# Side-chain swaps in a nanobody against a RelE/ParE toxin

The target is a type II toxin-antitoxin system RelE/ParE family toxin from Bacteroidales.

Target sequence: MAMQIKWSKRAIHTLDKVLAFGMELFGAHHSILFYNKIKAYEPLLASNPYMGKIEPLLINRKGHEYRSLVIHEHFKLIYYIDLSQNILYIVDLWDTRREPSRLIVTTQK

Starting nanobody (VHH), numbered sequentially along the chain: QLQLVESGGGLVQAGGSMRLSCAASRNVFFYPTGWHRQAPGKQRELVAKIELDKTDYADSVKGRFTISRDNTKNTVYLQMNSLKVEDTAVYYCAARALFGSELYWGQGTQVTVSS

The predicted pose of the binder on its target:
């Protein structure tokens, strides 16, 4: 049974910045392609919630088992699963070129 | 957060035209944006929406209203032609992020169509 996907406000904000930046630098077509790539992963992730690996940088984070899924050469989705609600929460879109310690800071609520 | 400010409403004679503007605090190309209206005693209804390069309209306004976007001005427009008394309402601009469900609303602008 496919899980419902919900994006946190932070993840939405990050995606918005990435799309706007890409549109400004490379034009709307490039950002539409990036959006379509992420959109294509949503049903896959909904049907295969464990396809992302446990995120090593967040193993000690209390409350949730965070997972990551590489969706682009420079980006991965950070998410966790709530089995009781059948919801997968996407909590960040992470630029893998950034310093890893910033992932710990940005995933704190 | 995304802020929206509507303008351009007012009094107009039936059969006339009016253009509403929705100024956004940032670029809204990737924010599905719509115009909604609420007439006295009625529920708020979607009138027109624009998402990326696609537009859609309520049946009651097809052929008379046109939604458009100017990305250089971060503004979404609603061109209203052949206005009818029944188009009298407060018009609201609303937008959401592509993967989000939360709508950001403007404060609304009154459109009054006199016979």
């Amino acid at each position: 049974m496919a899980m419902q996907i919900k994006w946190s406000k932070r993840a939405i904000h990050t995606l918005d910045k990435v799309l706007a930046f890409g549109m400004e630098l490379f034009g709307a077509h490039h950002s539409i392609l990036f959006y379509n790539k992420i959109k294509a992963y949503e049903p896959l992730l909904a049907s295969n919630p464990y396809m992302g690996k446990i995120e090593p940088l967040l193993i000690n984070r209390k409350g949730h088992e965070y997972r990551s899924l590489v969706i682009h050469e420079h980006f991965k989705l950070i998410y966790y699963i709530d089995l009781s609600q059948n919801i997968l929460y996407i909590v960040d879109l992470w630029d893998t070129r950034r310093e890893p310690s910033r992932l710990i800071v940005t995933t704190q609520k | 957060q995304l802020q929206l400010v509507e303008s351009g409403g007012g009094l107009v004679q039936a059969g006339g035209s009016m253009r509403l503007s929705c100024a956004a605090s940032r670029n809204v190309f990737f924010y599905p944006t719509g115009w909604h209206r609420q007439a006295p005693g009625k529920q708020r209804e979607l009138v027109a929406k624009i998402e990326l390069d696609k537009t859609d309209y309520a049946d009651s306004v097809k052929g008379r209203f046109t939604i458009s976007r100017d990305n250089t001005k971060n503004t979404v427009y609603l061109q209203m032609n052949s206005l009818k008394v029944e188009d009298t309402a407060v018009y609201y601009c609303a937008a959401r992020a592509l993967f989000g469900s939360e709508l950001y609303w403007g404060q609304g602008t009154q459109v009054t169509v006199s016979s």

All structures and binding outcomes here are computed predictions, not measurements.

## 1. N27T + G100I

The binder's N27, in CDR1, grazes target M23, and its G100, in CDR3, grazes target I12. What does N27T + G100I do?

Predicted binding is weaker, so the starting design remains the parent sequence, on which the next swaps are made. The candidate has no reliable placement on the target. Both new residues branch close to the backbone and may restrict their loops, but there are no contacts to confirm this.

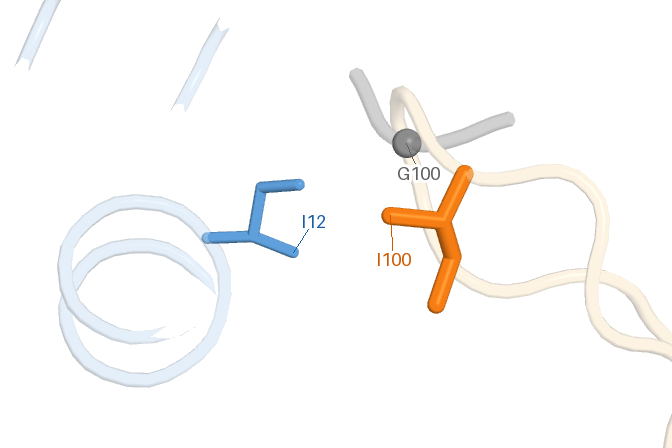
G100I beside target I12, with the old side chain in gray, the new one in orange and the target in blue. Here and below, any dashes link polar atoms that lie close in one sampled model; the discussion ignores those that don't recur across predictions.

## 2. T33V + F99M

Binder T33 has no lasting contact, while F99 in CDR3 rests against target W7, L15, Y35, I38, K39 and E42. How does T33V + F99M fare?

It outperforms the parent sequence in silico, and both swaps carry forward. V33 stays off the target, and M99 retains W7, L15, K39 and E42. Binder F30 gains target Y35, while binder L98 moves from Y35 to L15 and D16. Flexible methionine may let its neighbors settle better, though valine could also help from within the nanobody.

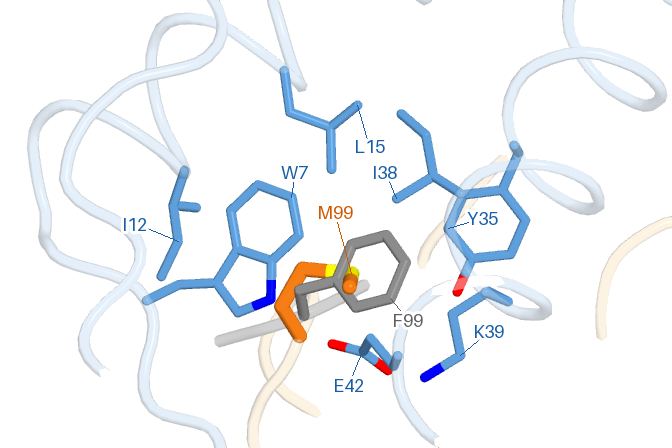
F99M among target W7, L15, Y35, I38, K39 and E42.

## 3. F30N + L52M + D53G

Binder F30 covers target L19, M23, S31, I32 and Y35. In CDR2, L52 meets target Y35 and D53 has no consistent partner. What follows from F30N + L52M + D53G?

The modelled interaction gets much weaker, and the parent sequence stays. No dependable binding geometry emerges. A likely cause is that small, polar asparagine cannot cover a largely hydrophobic patch, although glycine may also loosen CDR2.

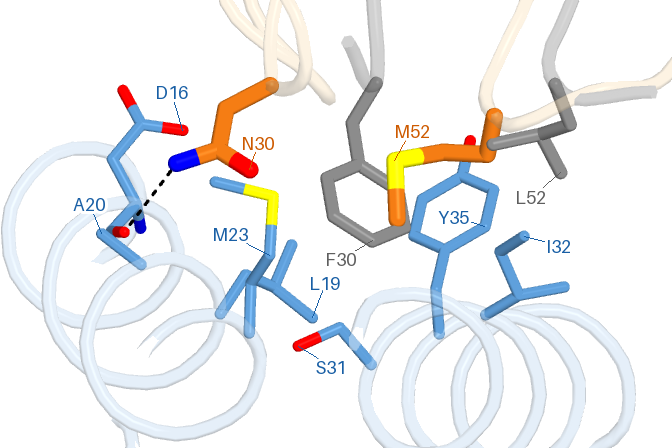
F30N and L52M with target L19, M23, S31, I32 and Y35.

## 4. R26H + F29A

In the binder's CDR1, R26 forms a salt bridge with target D16, and F29 lies against target M23 and I32. Does R26H + F29A help or hurt?

The pair is predicted to be deleterious and is dropped. Its contacts are uncertain. Histidine is shorter than arginine and mostly uncharged, and alanine offers little nonpolar surface, so either swap could be responsible.

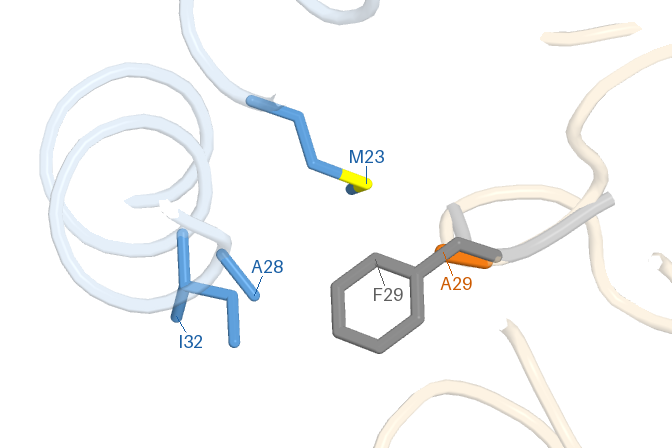
F29A facing target M23, A28 and I32.

## 5. L52M

Binder L52 leans on target Y35. What happens with L52M alone?

Predicted binding is stronger, and M52 joins the parent sequence. It still touches Y35, so no new partner explains the gain. The unbranched, sulfur-containing chain may simply fit the aromatic ring better. This also suggests that candidate 3 suffers from F30N, D53G or both.

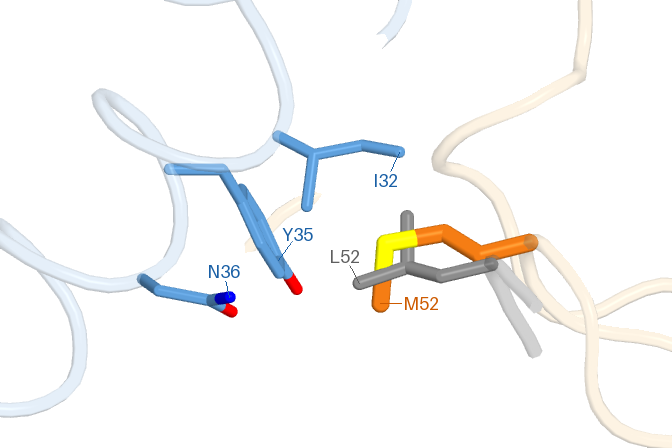
L52M near target I32, Y35 and N36.

## 6. R26L + F29R + E51R

Binder R26 pairs with target D16, F29 contacts target M23 and I32, and E51 just brushes target Y35. What is the effect of R26L + F29R + E51R?

The predicted effect is strongly negative, and none of the swaps is kept. The complex cannot be modelled with confidence. Plausible costs include removing the charge that pairs with D16, putting arginine on a hydrophobic patch and reversing a charge in CDR2.

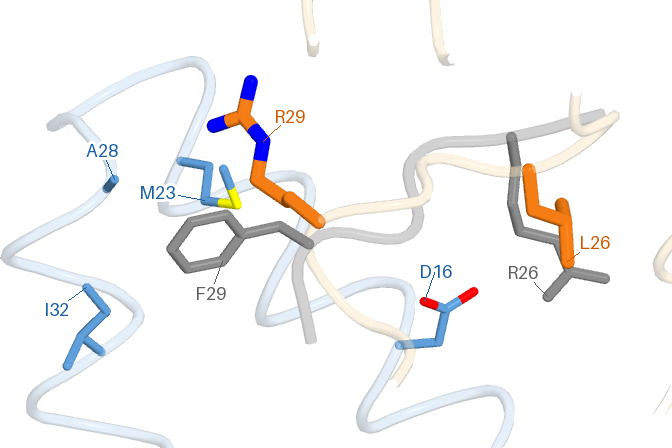
F29R and R26L, laid onto the parent sequence's pose, with target D16, M23, A28 and I32.

## 7. F30I + Y31F + L98F

Binder F30 sits on the patch around target L19 and M23. Y31 lies against target D16 and hydrogen-bonds to it, and L98 touches target L15 and D16. How does F30I + Y31F + L98F compare with the parent sequence?

It underperforms by a wide margin in silico and is set aside. No trustworthy pose is found. Phenylalanine at 31 lacks the hydroxyl that can bond to D16, and the new shapes at 30 and 98 may fit poorly despite remaining hydrophobic.

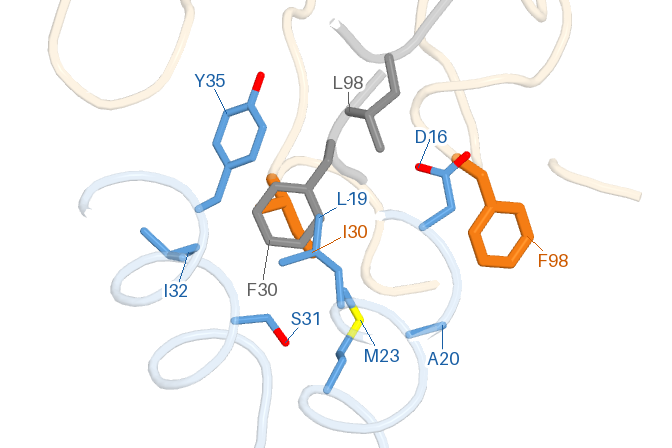
F30I and L98F with target D16, L19, M23, I32 and Y35.

## 8. F29M + Y31N

Binder F29 meets target M23 and I32, while Y31 hydrogen-bonds to target D16. Where does F29M + Y31N lead?

The modelled interaction gets weaker, leaving the parent sequence unchanged. M29 contacts target M23, A28 and I32, and binder M99 picks up Y35, but N31 has no stable hold on the target. Since methionine still covers its patch, losing the D16 contact is the likelier cause, though neither swap is tested alone.

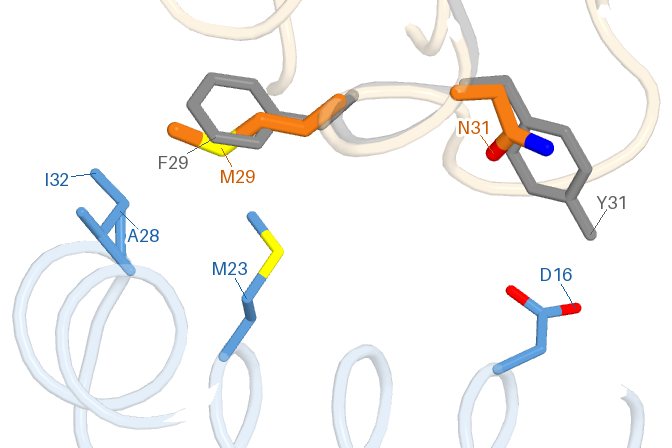
F29M and Y31N with target D16, M23, A28 and I32.

## 9. K54R

K54, in the binder's CDR2, makes no persistent contact with the target. What does K54R change?

The swap is predicted to be about neutral, and the parent sequence keeps K54. Arginine finds no regular partner either. Preserving the charge at a position off the interface probably leaves the target facing much the same surface.

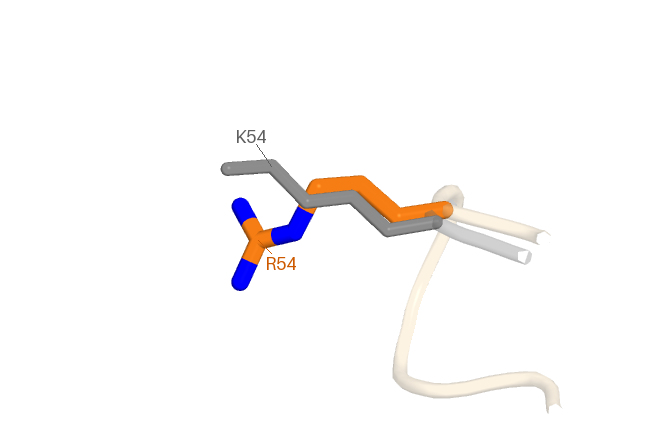
K54R, with no target residue near enough to be drawn.

## 10. F30Y + L98F

Binder F30 spans target L19, M23, S31, I32 and Y35, and L98 adjoins target L15 and D16. How does F30Y + L98F turn out?

Predicted binding is much weaker, and both swaps are discarded. The nanobody has no well-defined position on the target. The added hydroxyl at 30 may be hard to bury, or the ring at 98 may crowd the interface. Candidate 7 shares L98F, but it too changes F30, so the causes remain entangled.

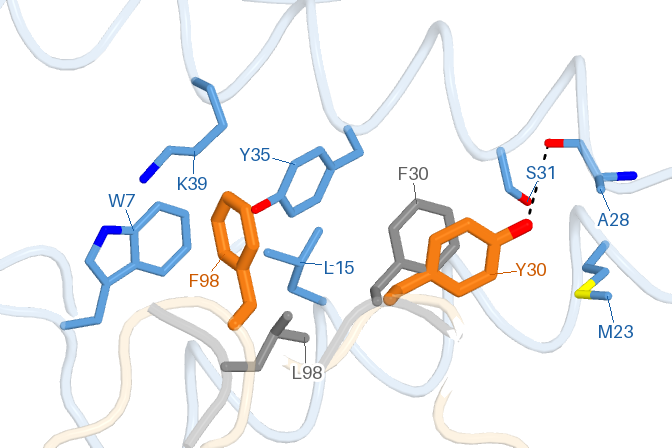
F30Y and L98F with target residues including L15, M23, S31 and Y35.

## 11. M52A + A97R + L103Y

Binder M52 rests on target Y35, whereas A97 and L103 in CDR3 have no regular partners. What comes of M52A + A97R + L103Y?

The combination is predicted to be strongly deleterious and is not retained. A52 only skims target I32, and R97 only skims I12. Binder E51 gains a hydrogen bond to Y35, and L98 also reaches that ring. These gains may be too little to replace methionine's packing.

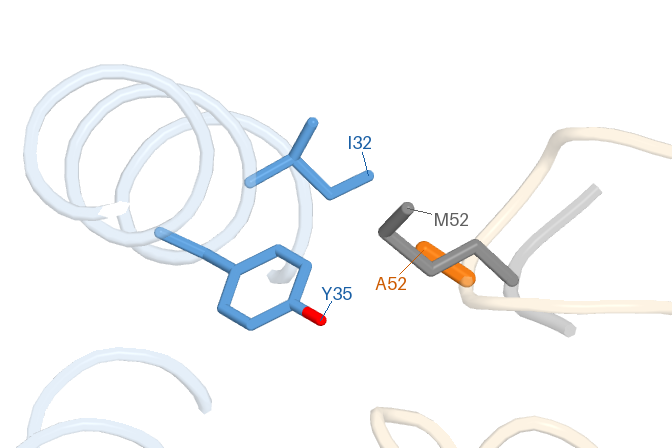
M52A beside target I32 and Y35.

## 12. P32V + A97R + L103Y

Binder P32 in CDR1, like A97 and L103 in CDR3, has no sustained target contact. What comes of P32V + A97R + L103Y?

The predicted effect is positive, and this candidate becomes the parent sequence. R97 lies along target I12 and forms a salt bridge with D16, while V32 and Y103 stay off the target. Binder E51 now rests on Y35 and hydrogen-bonds to it. Binder R26 gives up its bridge to D16, and F30 trades target I32 and Y35 for A20.

The new salt bridge plausibly helps, but candidate 11 shows that arginine is not sufficient. Keeping M52, replacing the rigid proline, or both may allow it to engage.

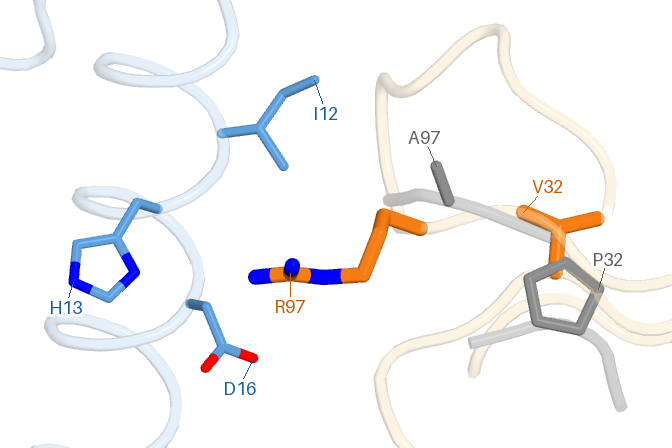
A97R and P32V with target I12, H13 and D16.

## 13. F30L

Binder F30 now contacts target L19, A20 and M23. What does F30L do by itself?

Predicted binding is essentially unchanged, and F30 stays. L30 holds only L19. Binder F29 gains target S31, while M52 exchanges S31 for L19. Neighbors appear able to compensate for this smaller hydrophobic side chain, so the ring seems dispensable in this parent sequence.

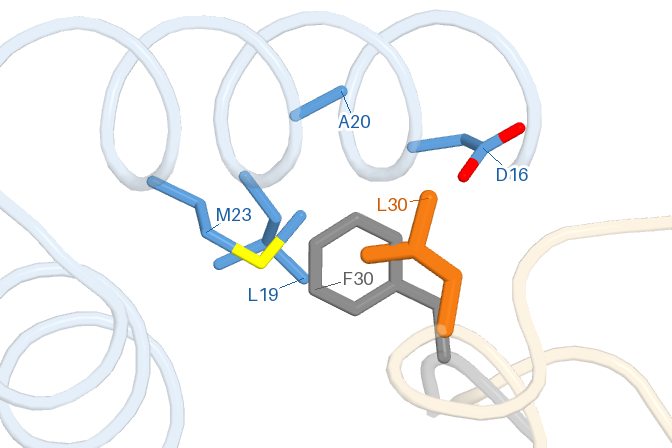
F30L against target D16, L19, A20 and M23.

## 14. R97E + M99Y

Binder R97 touches target I12 and pairs with D16, and M99 nestles among target W7, L15, Y35, K39 and E42. How does R97E + M99Y perform?

The modelled interaction gets far weaker, so the parent sequence stands. E97 keeps I12 but loses the salt bridge. Y99 contacts W7, I12, L15, Y35 and E42, hydrogen-bonding to the last. Binder R26 and E102 form bridges to target D16 and K9, respectively, but E51 loses its hydrogen bond to Y35, and CDR1 loses target A28 and A20.

Placing a negative charge near D16 is a likely cost, and the bulkier tyrosine may add to it.

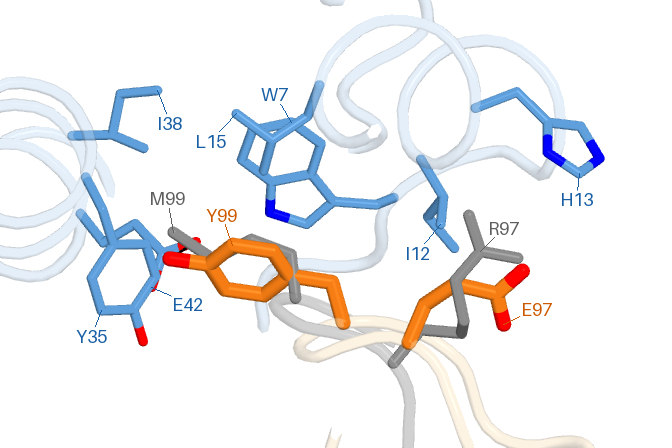
M99Y and R97E with target W7, I12, L15, Y35 and E42.

## 15. F30T + M52V + R97W

Binder F30 covers target L19, A20 and M23; M52 meets target S31, I32 and Y35; and R97 engages target I12 and D16. What is the result of F30T + M52V + R97W?

The candidate underperforms severely in silico and goes no further. Its pose is too uncertain to assign contacts. Threonine and valine may be too short to fill their sites, and tryptophan cannot supply a salt bridge.

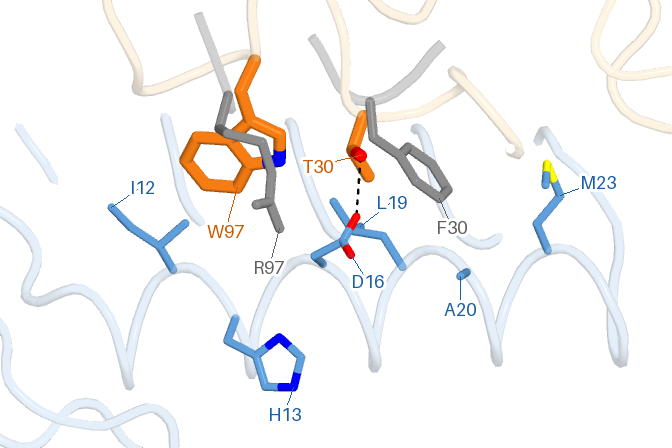
F30T and R97W with target I12, D16, L19, A20 and M23.

## 16. V28I + M52L + M99F

Binder V28 has no stable contact, M52 touches target S31, I32 and Y35, and M99 occupies the site around target W7 and L15. What happens with V28I + M52L + M99F, which restores the starting residues at 52 and 99?

The predicted effect is negative, and the parent sequence is retained. I28 remains off the target, L52 keeps I32 and Y35 but loses S31, and F99 adds I38 to methionine's partners. In line with candidates 2 and 5, a flexible fit may matter more than reaching extra residues, although these swaps are not separated here.

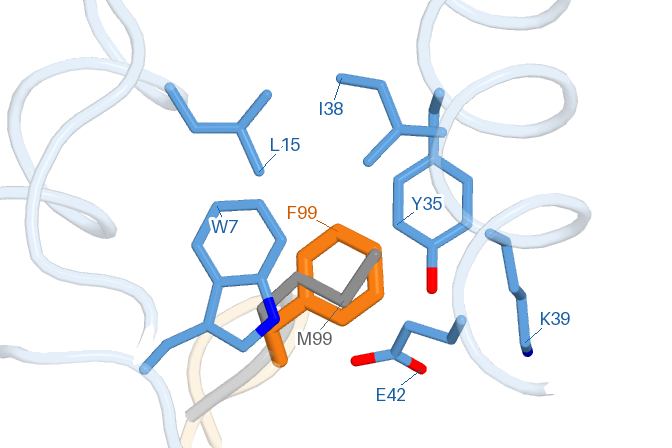
M99F among target W7, L15, Y35, I38, K39 and E42.

## 17. F30K + D53W + L98Y

Binder F30 lies on target L19, A20 and M23. D53 now touches target I32 and hydrogen-bonds to N36, and L98 leans on target Y35. How does F30K + D53W + L98Y fare?

Predicted binding is far weaker, and the swaps are rejected. K30 leaves the hydrophobic patch and scarcely reaches D16. W53 keeps I32 without the N36 bond, while Y98 contacts L19 and Y35. The lost packing at 30 and the missing hydrogen bond probably outweigh anything tyrosine adds.

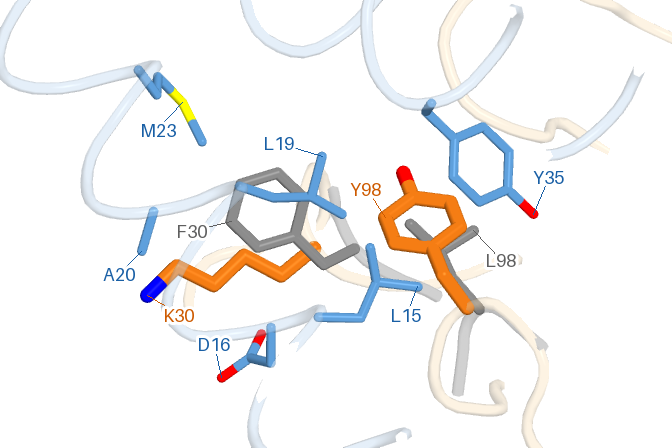
L98Y and F30K with target D16, L19, A20, M23 and Y35.

## The best design and what this target wants

Candidate 12 is the best overall, with a confidently modelled interface and predicted binding far stronger than the starting nanobody's. It carries P32V + T33V + L52M + A97R + F99M + L103Y.

Final sequence: QLQLVESGGGLVQAGGSMRLSCAASRNVFFYVVGWHRQAPGKQRELVAKIEMDKTDYADSVKGRFTISRDNTKNTVYLQMNSLKVEDTAVYYCAARRLMGSEYYWGQGTQVTVSS

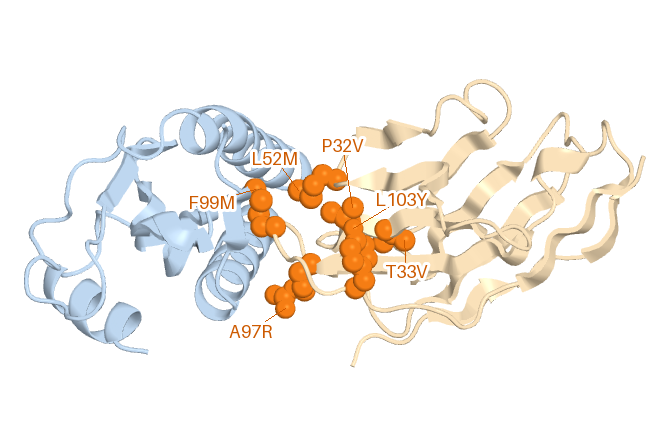
The final complex, with the target in pale blue, the binder in pale orange and the side chains that differ from the start as orange spheres.

The predictions favor hydrophobic coverage of a mostly helical target surface. In CDR1, F29 covers target M23, A28 and I32, and F30 covers L19, A20 and M23, with leucine about as good at 30. Methionine is favored at binder 52, against target S31, I32 and Y35, and this is the only gain traced to a single swap. In CDR3, L98 rests on target Y35, and flexible M99 appears to suit the site formed by W7, L15, Y35, K39 and E42.

Around this packing, the best model has complementary polar groups. Binder R97 pairs with target D16, binder E51 hydrogen-bonds to Y35 and forms a salt bridge with K39, and binder D53 hydrogen-bonds to N36. The binder's V32, V33 and Y103 accompany gains, but their own contributions are unresolved.

The predictions disfavor candidates with polar or beta-branched residues at binder position 30, alanine or arginine at 29, short side chains at 52, aromatic rings at 98, reversed charges at 51 or 97, or a replacement for Y31. Each of these cautions rests on combined swaps, so they are patterns to design around rather than isolated effects.